Mutating a minibinder against a Bacillus subtilis sporulation protein

A leucine at the end of a helix stood out at this site on the sigma-G-dependent sporulation-specific SASP protein of Bacillus subtilis, offering a hydrophobic surface among charged neighbours. A helical minibinder of 94 residues was modelled against it. All structures and outcomes here came from prediction rather than measurement, and real binding may differ.

Target sequence: MDVTLGYLRESLSNHLENEVCQRICKKMLAKRYANEEEFVKDLDDNEMSFLNHVLEKEIKYAQNEQDQKRAKELNEVYELLL

Starting binder sequence: SLEALKKLEMNMNFLKDVFEIYLGFLEEDGKDPQAAEDVKGVLKALEVKDLEKKAKISDALMKVVARAMAKSSSKEQFFKDALKGAIEALAKIN

A model of the two together, with the target as the first chain:
Amino acid sequence: MDVTLGYLRESLSNHLENEVCQRICKKMLAKRYANEEEFVKDLDDNEMSFLNHVLEKEIKYAQNEQDQKRAKELNEVYELLL
Amino acid sequence: SLEALKKLEMNMNFLKDVFEIYLGFLEEDGKDPQAAEDVKGVLKALEVKDLEKKAKISDALMKVVARAMAKSSSKEQFFKDALKGAIEALAKIN
Repeated sequence: MDVTLGYLRESLSNHLENEVCQRICKKMLAKRYANEEEFVKDLDDNEMSFLNHVLEKEIKYAQNEQDQKRAKELNEVYELLL
Repeated sequence: SLEALKKLEMNMNFLKDVFEIYLGFLEEDGKDPQAAEDVKGVLKALEVKDLEKKAKISDALMKVVARAMAKSSSKEQFFKDALKGAIEALAKIN
């Protein structure tokens, strides 16, 4: 699996009680995506908005933990949603 | 309450959908028929409406997790992580 998508999957696992998060996770599991650009193209507006919100939190957490690789990888997804 | 029942149903449906996706992968791969049978056992257990039967669901899930842990595919690692997260989320409802 793509490294960026691996970090994204882990971040989504922190929010699985949310219905929108569950839909995003099912999409990621149902297909083989080569990269985050291909994955984001399958998201609807509501899913992209939710993911944008989650990534803001998860990037901040990674920065506070000084996990620069995680912050960088998640930011690659975040920039696709802007 | 109605909100709690809606959340429980949503999480059970999510778990069922995840296992159905994993079953599809196992059947397409065809290399481990016993894993496919274990996943079918989970799907059957998830159709039980009696919450006191969660031990039976847990037993079926342990078989699927144990067999999945023996595999080294990166796609199966992705399914293992998602299944583990879904199980943990379901456990928090109780």

That leucine, the target's Leu29, was initially surrounded by Val18 and Ile21 from binder helix 1 and by Phe78, Phe79 and Ala82 from helix 4. Each mutant was built on and compared with the reference, meaning the best design up to that point.

With p.Phe79Ile, p.Gly85Trp and p.Ala86Phe, all in helix 4, computed binding went up greatly. Position 79 lost its contact with target Leu29, and neither new aromatic ring touched the target consistently. Instead, the binder shifted. Its Met62 reached target Leu16, and its Met69 gained packing and a backbone hydrogen bond with target Arg9, while its Ile21 and Phe78 gave up some contacts. The benefit was therefore probably indirect. This mutant became the reference.

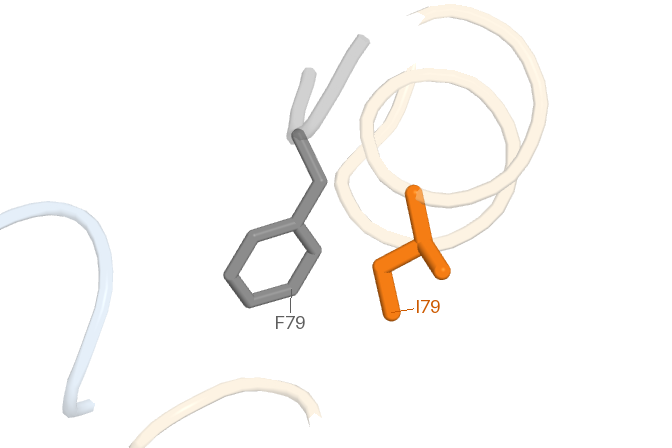
The p.Phe79Ile site with the old binder laid onto the new pose, the old side chain gray and the new one orange; target residues, otherwise blue, were too distant to draw. Here and below, any dashes link polar atoms that lie close in one sampled model; the text follows the consensus of the predictions, so the two can differ.

The reversions p.Ile79Phe and p.Trp85Gly raised computed binding slightly. The restored Phe79 again lay against target Leu29, position 85 still had no lasting contact, and the binder's Met69 lost its backbone hydrogen bond. This new reference differed from the start only by p.Ala86Phe, so that mutation was enough for the large predicted gain. Phe86 may have acted by changing how the binder's own helices packed.

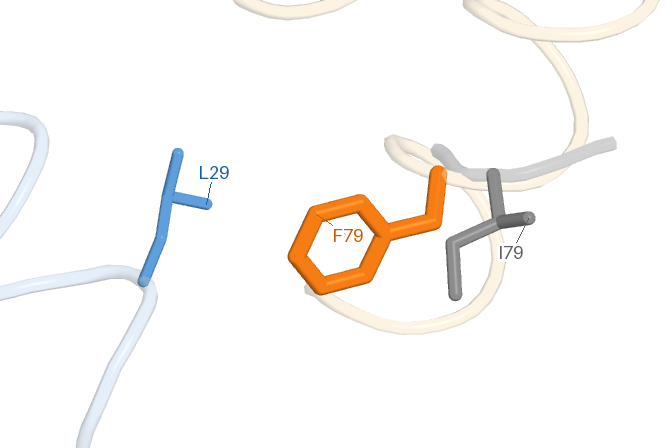
The p.Ile79Phe mutation beside target Leu29.

In helix 1, p.Met10Arg with p.Asn11His left computed binding about the same. Met10 had rested on target Glu19 and Gln22, and Asn11 had hydrogen-bonded to that glutamine. Both new residues bonded to the backbone of target Glu17 instead of contacting Gln22, while the binder's Lys7 lost its hold on Glu17. One set of contacts seemed to have been traded for another, and the reference stayed.

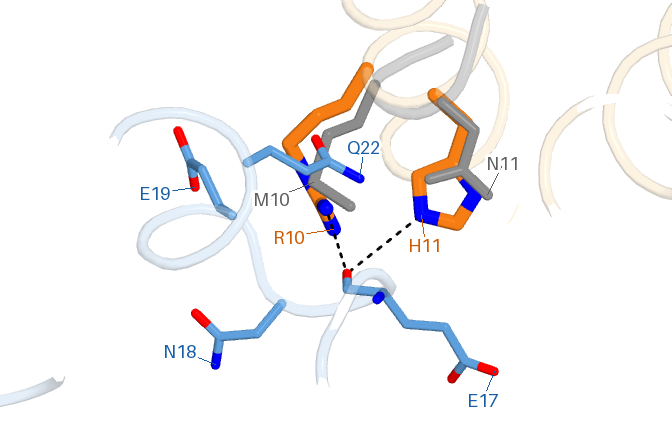
The p.Met10Arg and p.Asn11His mutations with target Glu17, Asn18, Glu19 and Gln22.

The mutant carrying p.Met12Ile and p.Phe25Arg was expected to bind about as well as the reference and was not kept. Neither side chain at position 12 engaged the target. Phe25 had covered target Ala30, whereas Arg25 brought a positive charge close to target Arg32. New hydrogen bonds from the binder's Asn11 and Lys75 may have offset the repulsion.

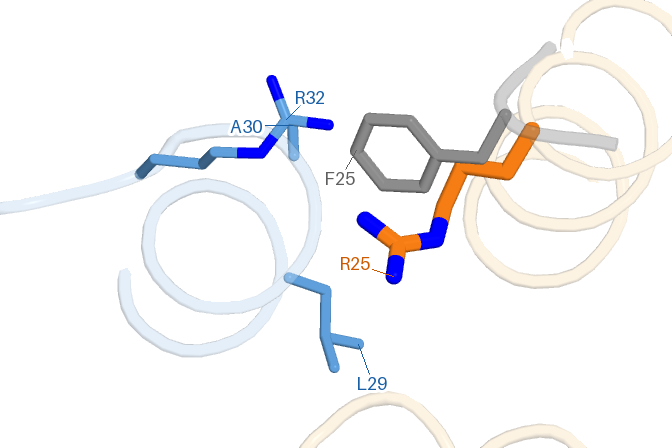
The p.Phe25Arg mutation near target Leu29, Ala30 and Arg32.

Computed binding went down with p.Met10Tyr, p.Asp17Glu and p.Val18Phe, and the set was dropped. Each new residue retained the old partners: target Glu19 and Gln22 for Tyr10, target Lys26 for Glu17, and target Leu29 for Phe18. Tyr10 even added a hydrogen bond. However, the binder's Lys7 left target Glu17, and its Phe14 left target Lys26. Larger side chains along helix 1 may together have disturbed their neighbours.

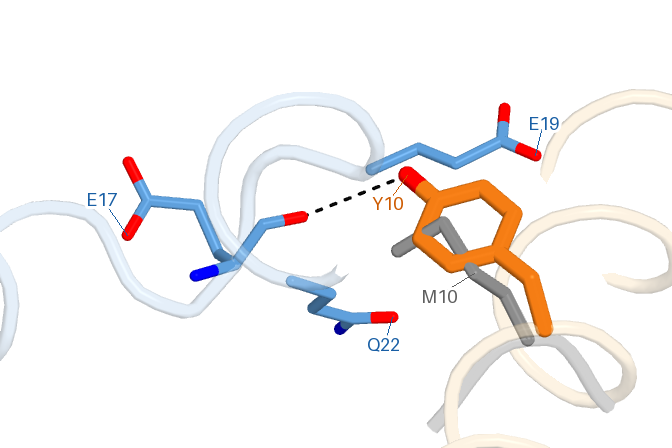
The p.Met10Tyr mutation with target Glu17, Glu19 and Gln22.

Combining p.Met10Thr with p.Ser74Trp gave a mutant expected to be a far weaker binder, and it was discarded. In the reference, Met10 lay against target Glu19 and Gln22, and the loop residue Ser74 grazed target Asp2 and Arg9. The mutant could not be placed reliably on the target, so there were no new contacts to explain the loss, and neither mutation could be singled out.

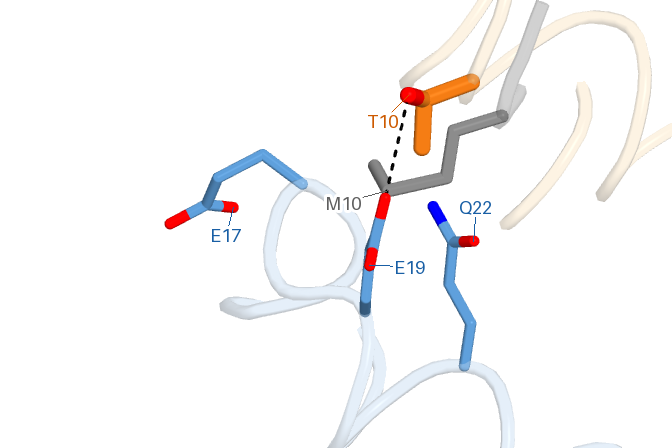
The p.Met10Thr mutation with target Glu17, Glu19 and Gln22.

With p.Asp32Asn and p.Lys75Pro, the design was expected to be a slightly stronger binder. Position 32, in a binder loop, had no lasting target contact before or after. Lys75 had touched target Leu29 and hydrogen-bonded to the backbone there and at Lys31, whereas Pro75 only brushed target Arg9. The contacts did not explain the gain, although proline often suits the start of a helix and may have steadied helix 4. Both mutations entered the reference.

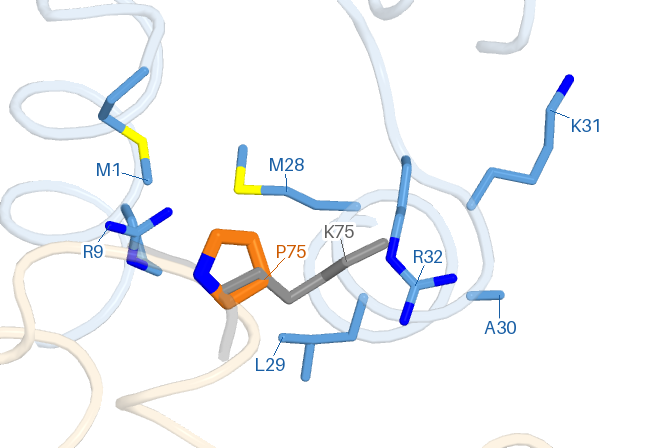
The p.Lys75Pro mutation with target residues including Arg9, Leu29 and Lys31.

Computed binding barely moved with p.Ala66Thr and p.Pro75Glu. In helix 3, Thr66 settled against target Ser13, which alanine had only skimmed. Glu75 reached target Met1 and Leu29 and formed a salt bridge with target Arg9. Surface salt bridges often yield little because both charges must shed water, which might have applied here. The reference was unchanged.

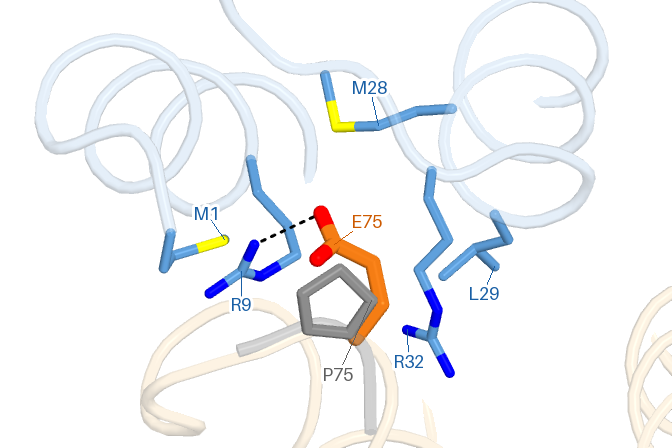
The p.Pro75Glu mutation with target residues including Met1, Arg9 and Leu29.

Pairing p.Met10Arg with p.Pro75Asn also left computed binding level, and neither was retained. Arg10 kept the contact with target Glu19 but lost Gln22. Unlike proline, Asn75 hydrogen-bonded to target Arg9 and to the target backbone at Met28, Leu29 and Lys31, although the binder's Ser72 lost its own bond to Arg9. A richer polar network did not translate into a predicted gain.

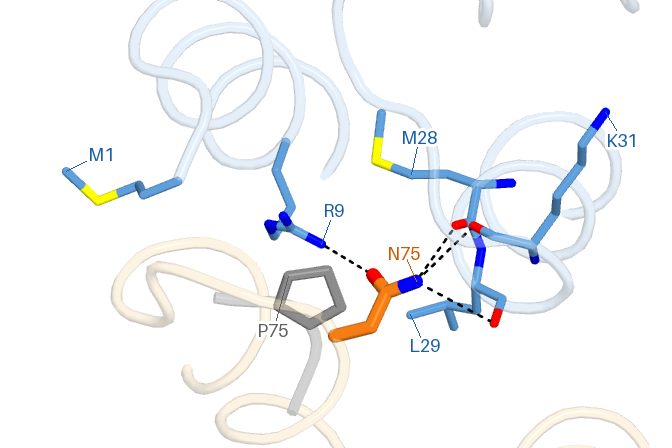
The p.Pro75Asn mutation among target Met1, Arg9, Met28, Leu29 and Lys31.

The loop mutant with p.Ser72Gln and p.Ser74Phe was expected to be neither stronger nor weaker as a binder. Gln72 preserved the backbone hydrogen bond with target Arg9. Phe74 spread over target Leu29, Lys31 and Arg32, which serine had not reached, but the binder's Phe79 came away from Leu29. One ring seemed to have replaced another on that leucine, and the reference stood.

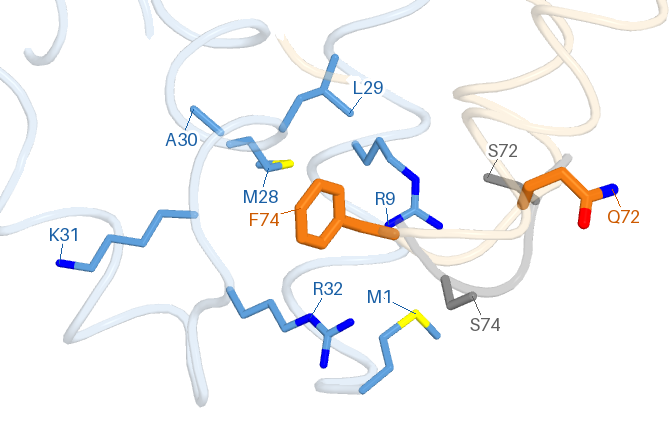
The p.Ser74Phe and p.Ser72Gln mutations with target residues including Arg9, Leu29, Lys31 and Arg32.

Together, p.Met10Gln, p.Lys56Arg and p.Pro75Val made little difference to computed binding and were set aside. Gln10 preserved methionine's packing and added a hydrogen bond to the backbone of target Glu17. Position 56 in helix 3 remained out of steady contact, and Val75 leaned on target Leu29 where proline had not. A long polar side chain appeared able to stand in for Met10.

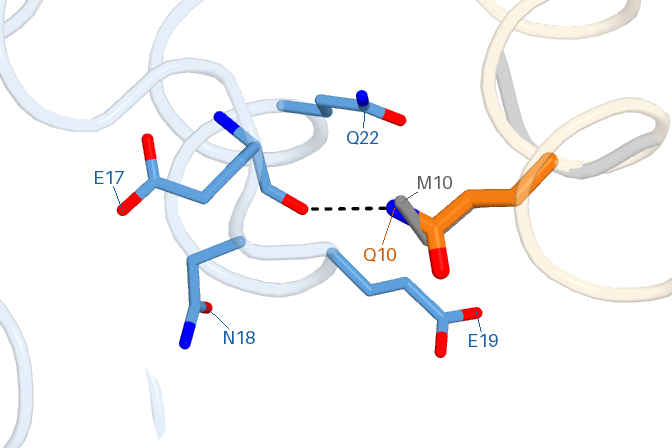
The p.Met10Gln mutation with target Glu17, Asn18, Glu19 and Gln22.

Computed binding held steady with p.Phe25Tyr and p.Ala70Lys. Tyr25 exchanged packing on target Ala30 for packing on Arg32, and hydrogen-bonded to the target backbone from Leu29 to Lys31. In helix 3, Lys70 extended beyond alanine's light touch to lie against target Glu10 and bond with target Ser13 and Asn14. These bonds may merely have replaced ones to water. Neither mutation was carried forward.

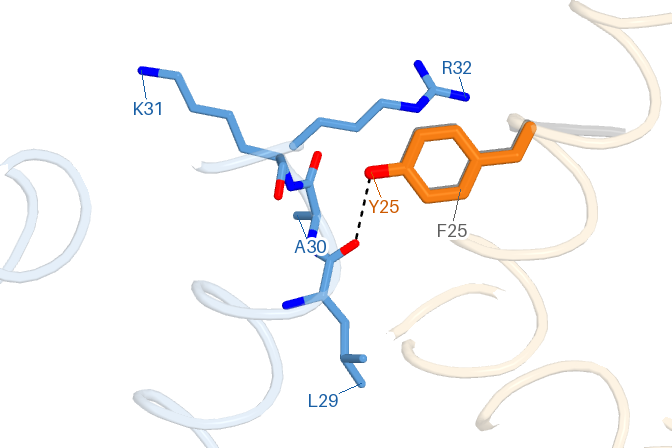
The p.Phe25Tyr mutation beside target Leu29, Ala30, Lys31 and Arg32.

A mutant with p.Lys7His and p.Ser73Trp was expected to bind much like the reference, which it did not replace. Trp73 reached from its loop onto target Met1, Gly6 and Tyr7, whereas serine had hardly met the target. Meanwhile, His7 swapped lysine's salt bridge with target Glu17 for a bond to its backbone, and the binder's Ser72 released target Arg9. Gains and losses plausibly cancelled.

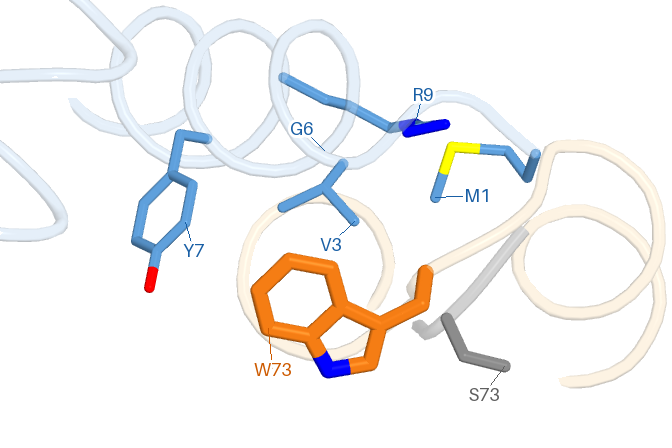
The p.Ser73Trp mutation with target Met1, Val3, Gly6, Tyr7 and Arg9.

Introducing p.Met10Gln, p.Phe25Glu and p.Ser73Arg left computed binding essentially unchanged, and the reference remained. Gln10 again kept the old packing and bonded to the backbone of target Glu17. Glu25 gave up target Ala30 for a salt bridge with target Arg32, while Arg73, like serine, stayed at the fringe. Mutants with either charge at position 25 had thus fared alike, suggesting that charge mattered little there.

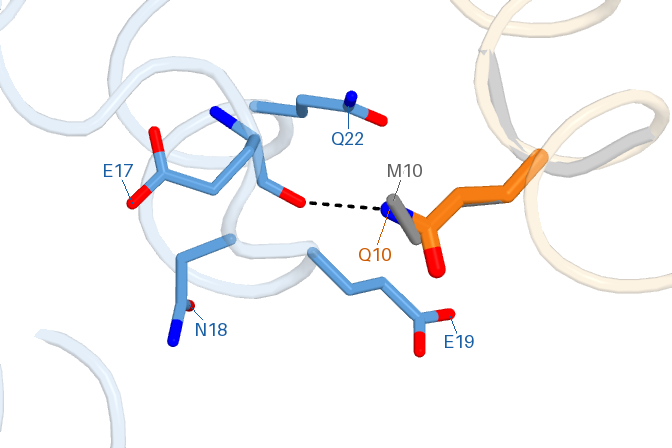
The p.Met10Gln mutation near target Glu17, Asn18, Glu19 and Gln22.

With p.Phe14Leu and p.Phe79Met, the design was expected to be a weaker binder and was rejected. Phe14 in helix 1 had spanned target Leu16, Gln22, Cys25 and Lys26, but the smaller Leu14 lost the hydrophobic pair, Leu16 and Cys25. Met79 still touched target Leu29. Poorer filling at position 14 was the likelier cause, although the mutations were not tested separately and contacts also moved elsewhere.

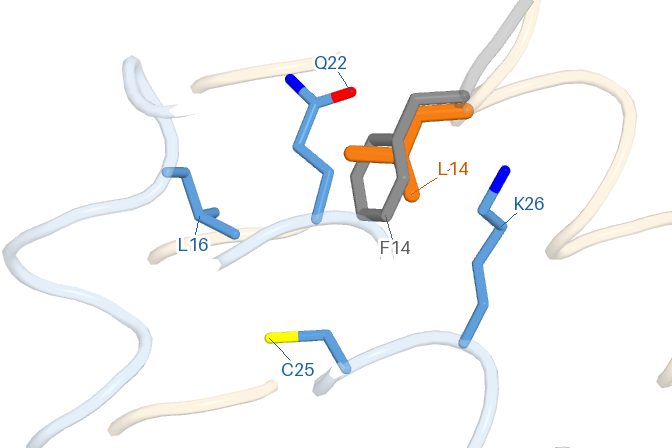
The p.Phe14Leu mutation with target Leu16, Gln22, Cys25 and Lys26.

The best design overall carried p.Asp32Asn, p.Lys75Pro and p.Ala86Phe. Its interface was predicted with confidence, and it was expected to be a far stronger binder than the starting design.

Final binder sequence: SLEALKKLEMNMNFLKDVFEIYLGFLEEDGKNPQAAEDVKGVLKALEVKDLEKKAKISDALMKVVARAMAKSSSPEQFFKDALKGFIEALAKIN

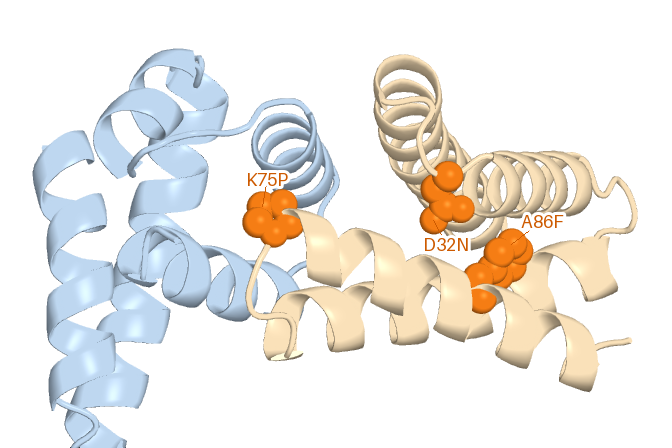
The whole final complex, with the target pale blue, the binder pale orange and the side chains changed from the start as orange spheres.

The predictions favored a hydrophobic centre: binder Phe78 and Phe79 on target Leu29, binder Ile21 and Phe25 on target Ala30, binder Met69 across target Arg9, Leu12, Ser13, Leu16 and Cys25, and probably an aromatic ring at binder position 14. Around it, the binder's Lys7, Asp17 and Glu76 paired with the opposite charges of target Glu17, Lys26 and Arg32, while its Asn11 and Ser72 supplied hydrogen bonds. The clearest preference was for phenylalanine over alanine at binder position 86, despite its lack of steady target contact.

Binder positions 25 and 75 accepted varied side chains, and position 10 accepted long, flexible ones, but extra contacts at these edges brought no clear predicted gain. The changes to avoid, each seen only in combination, were enlarging positions 10, 17 and 18 together, pairing Thr10 with Trp74, and removing the rings of both Phe14 and Phe79.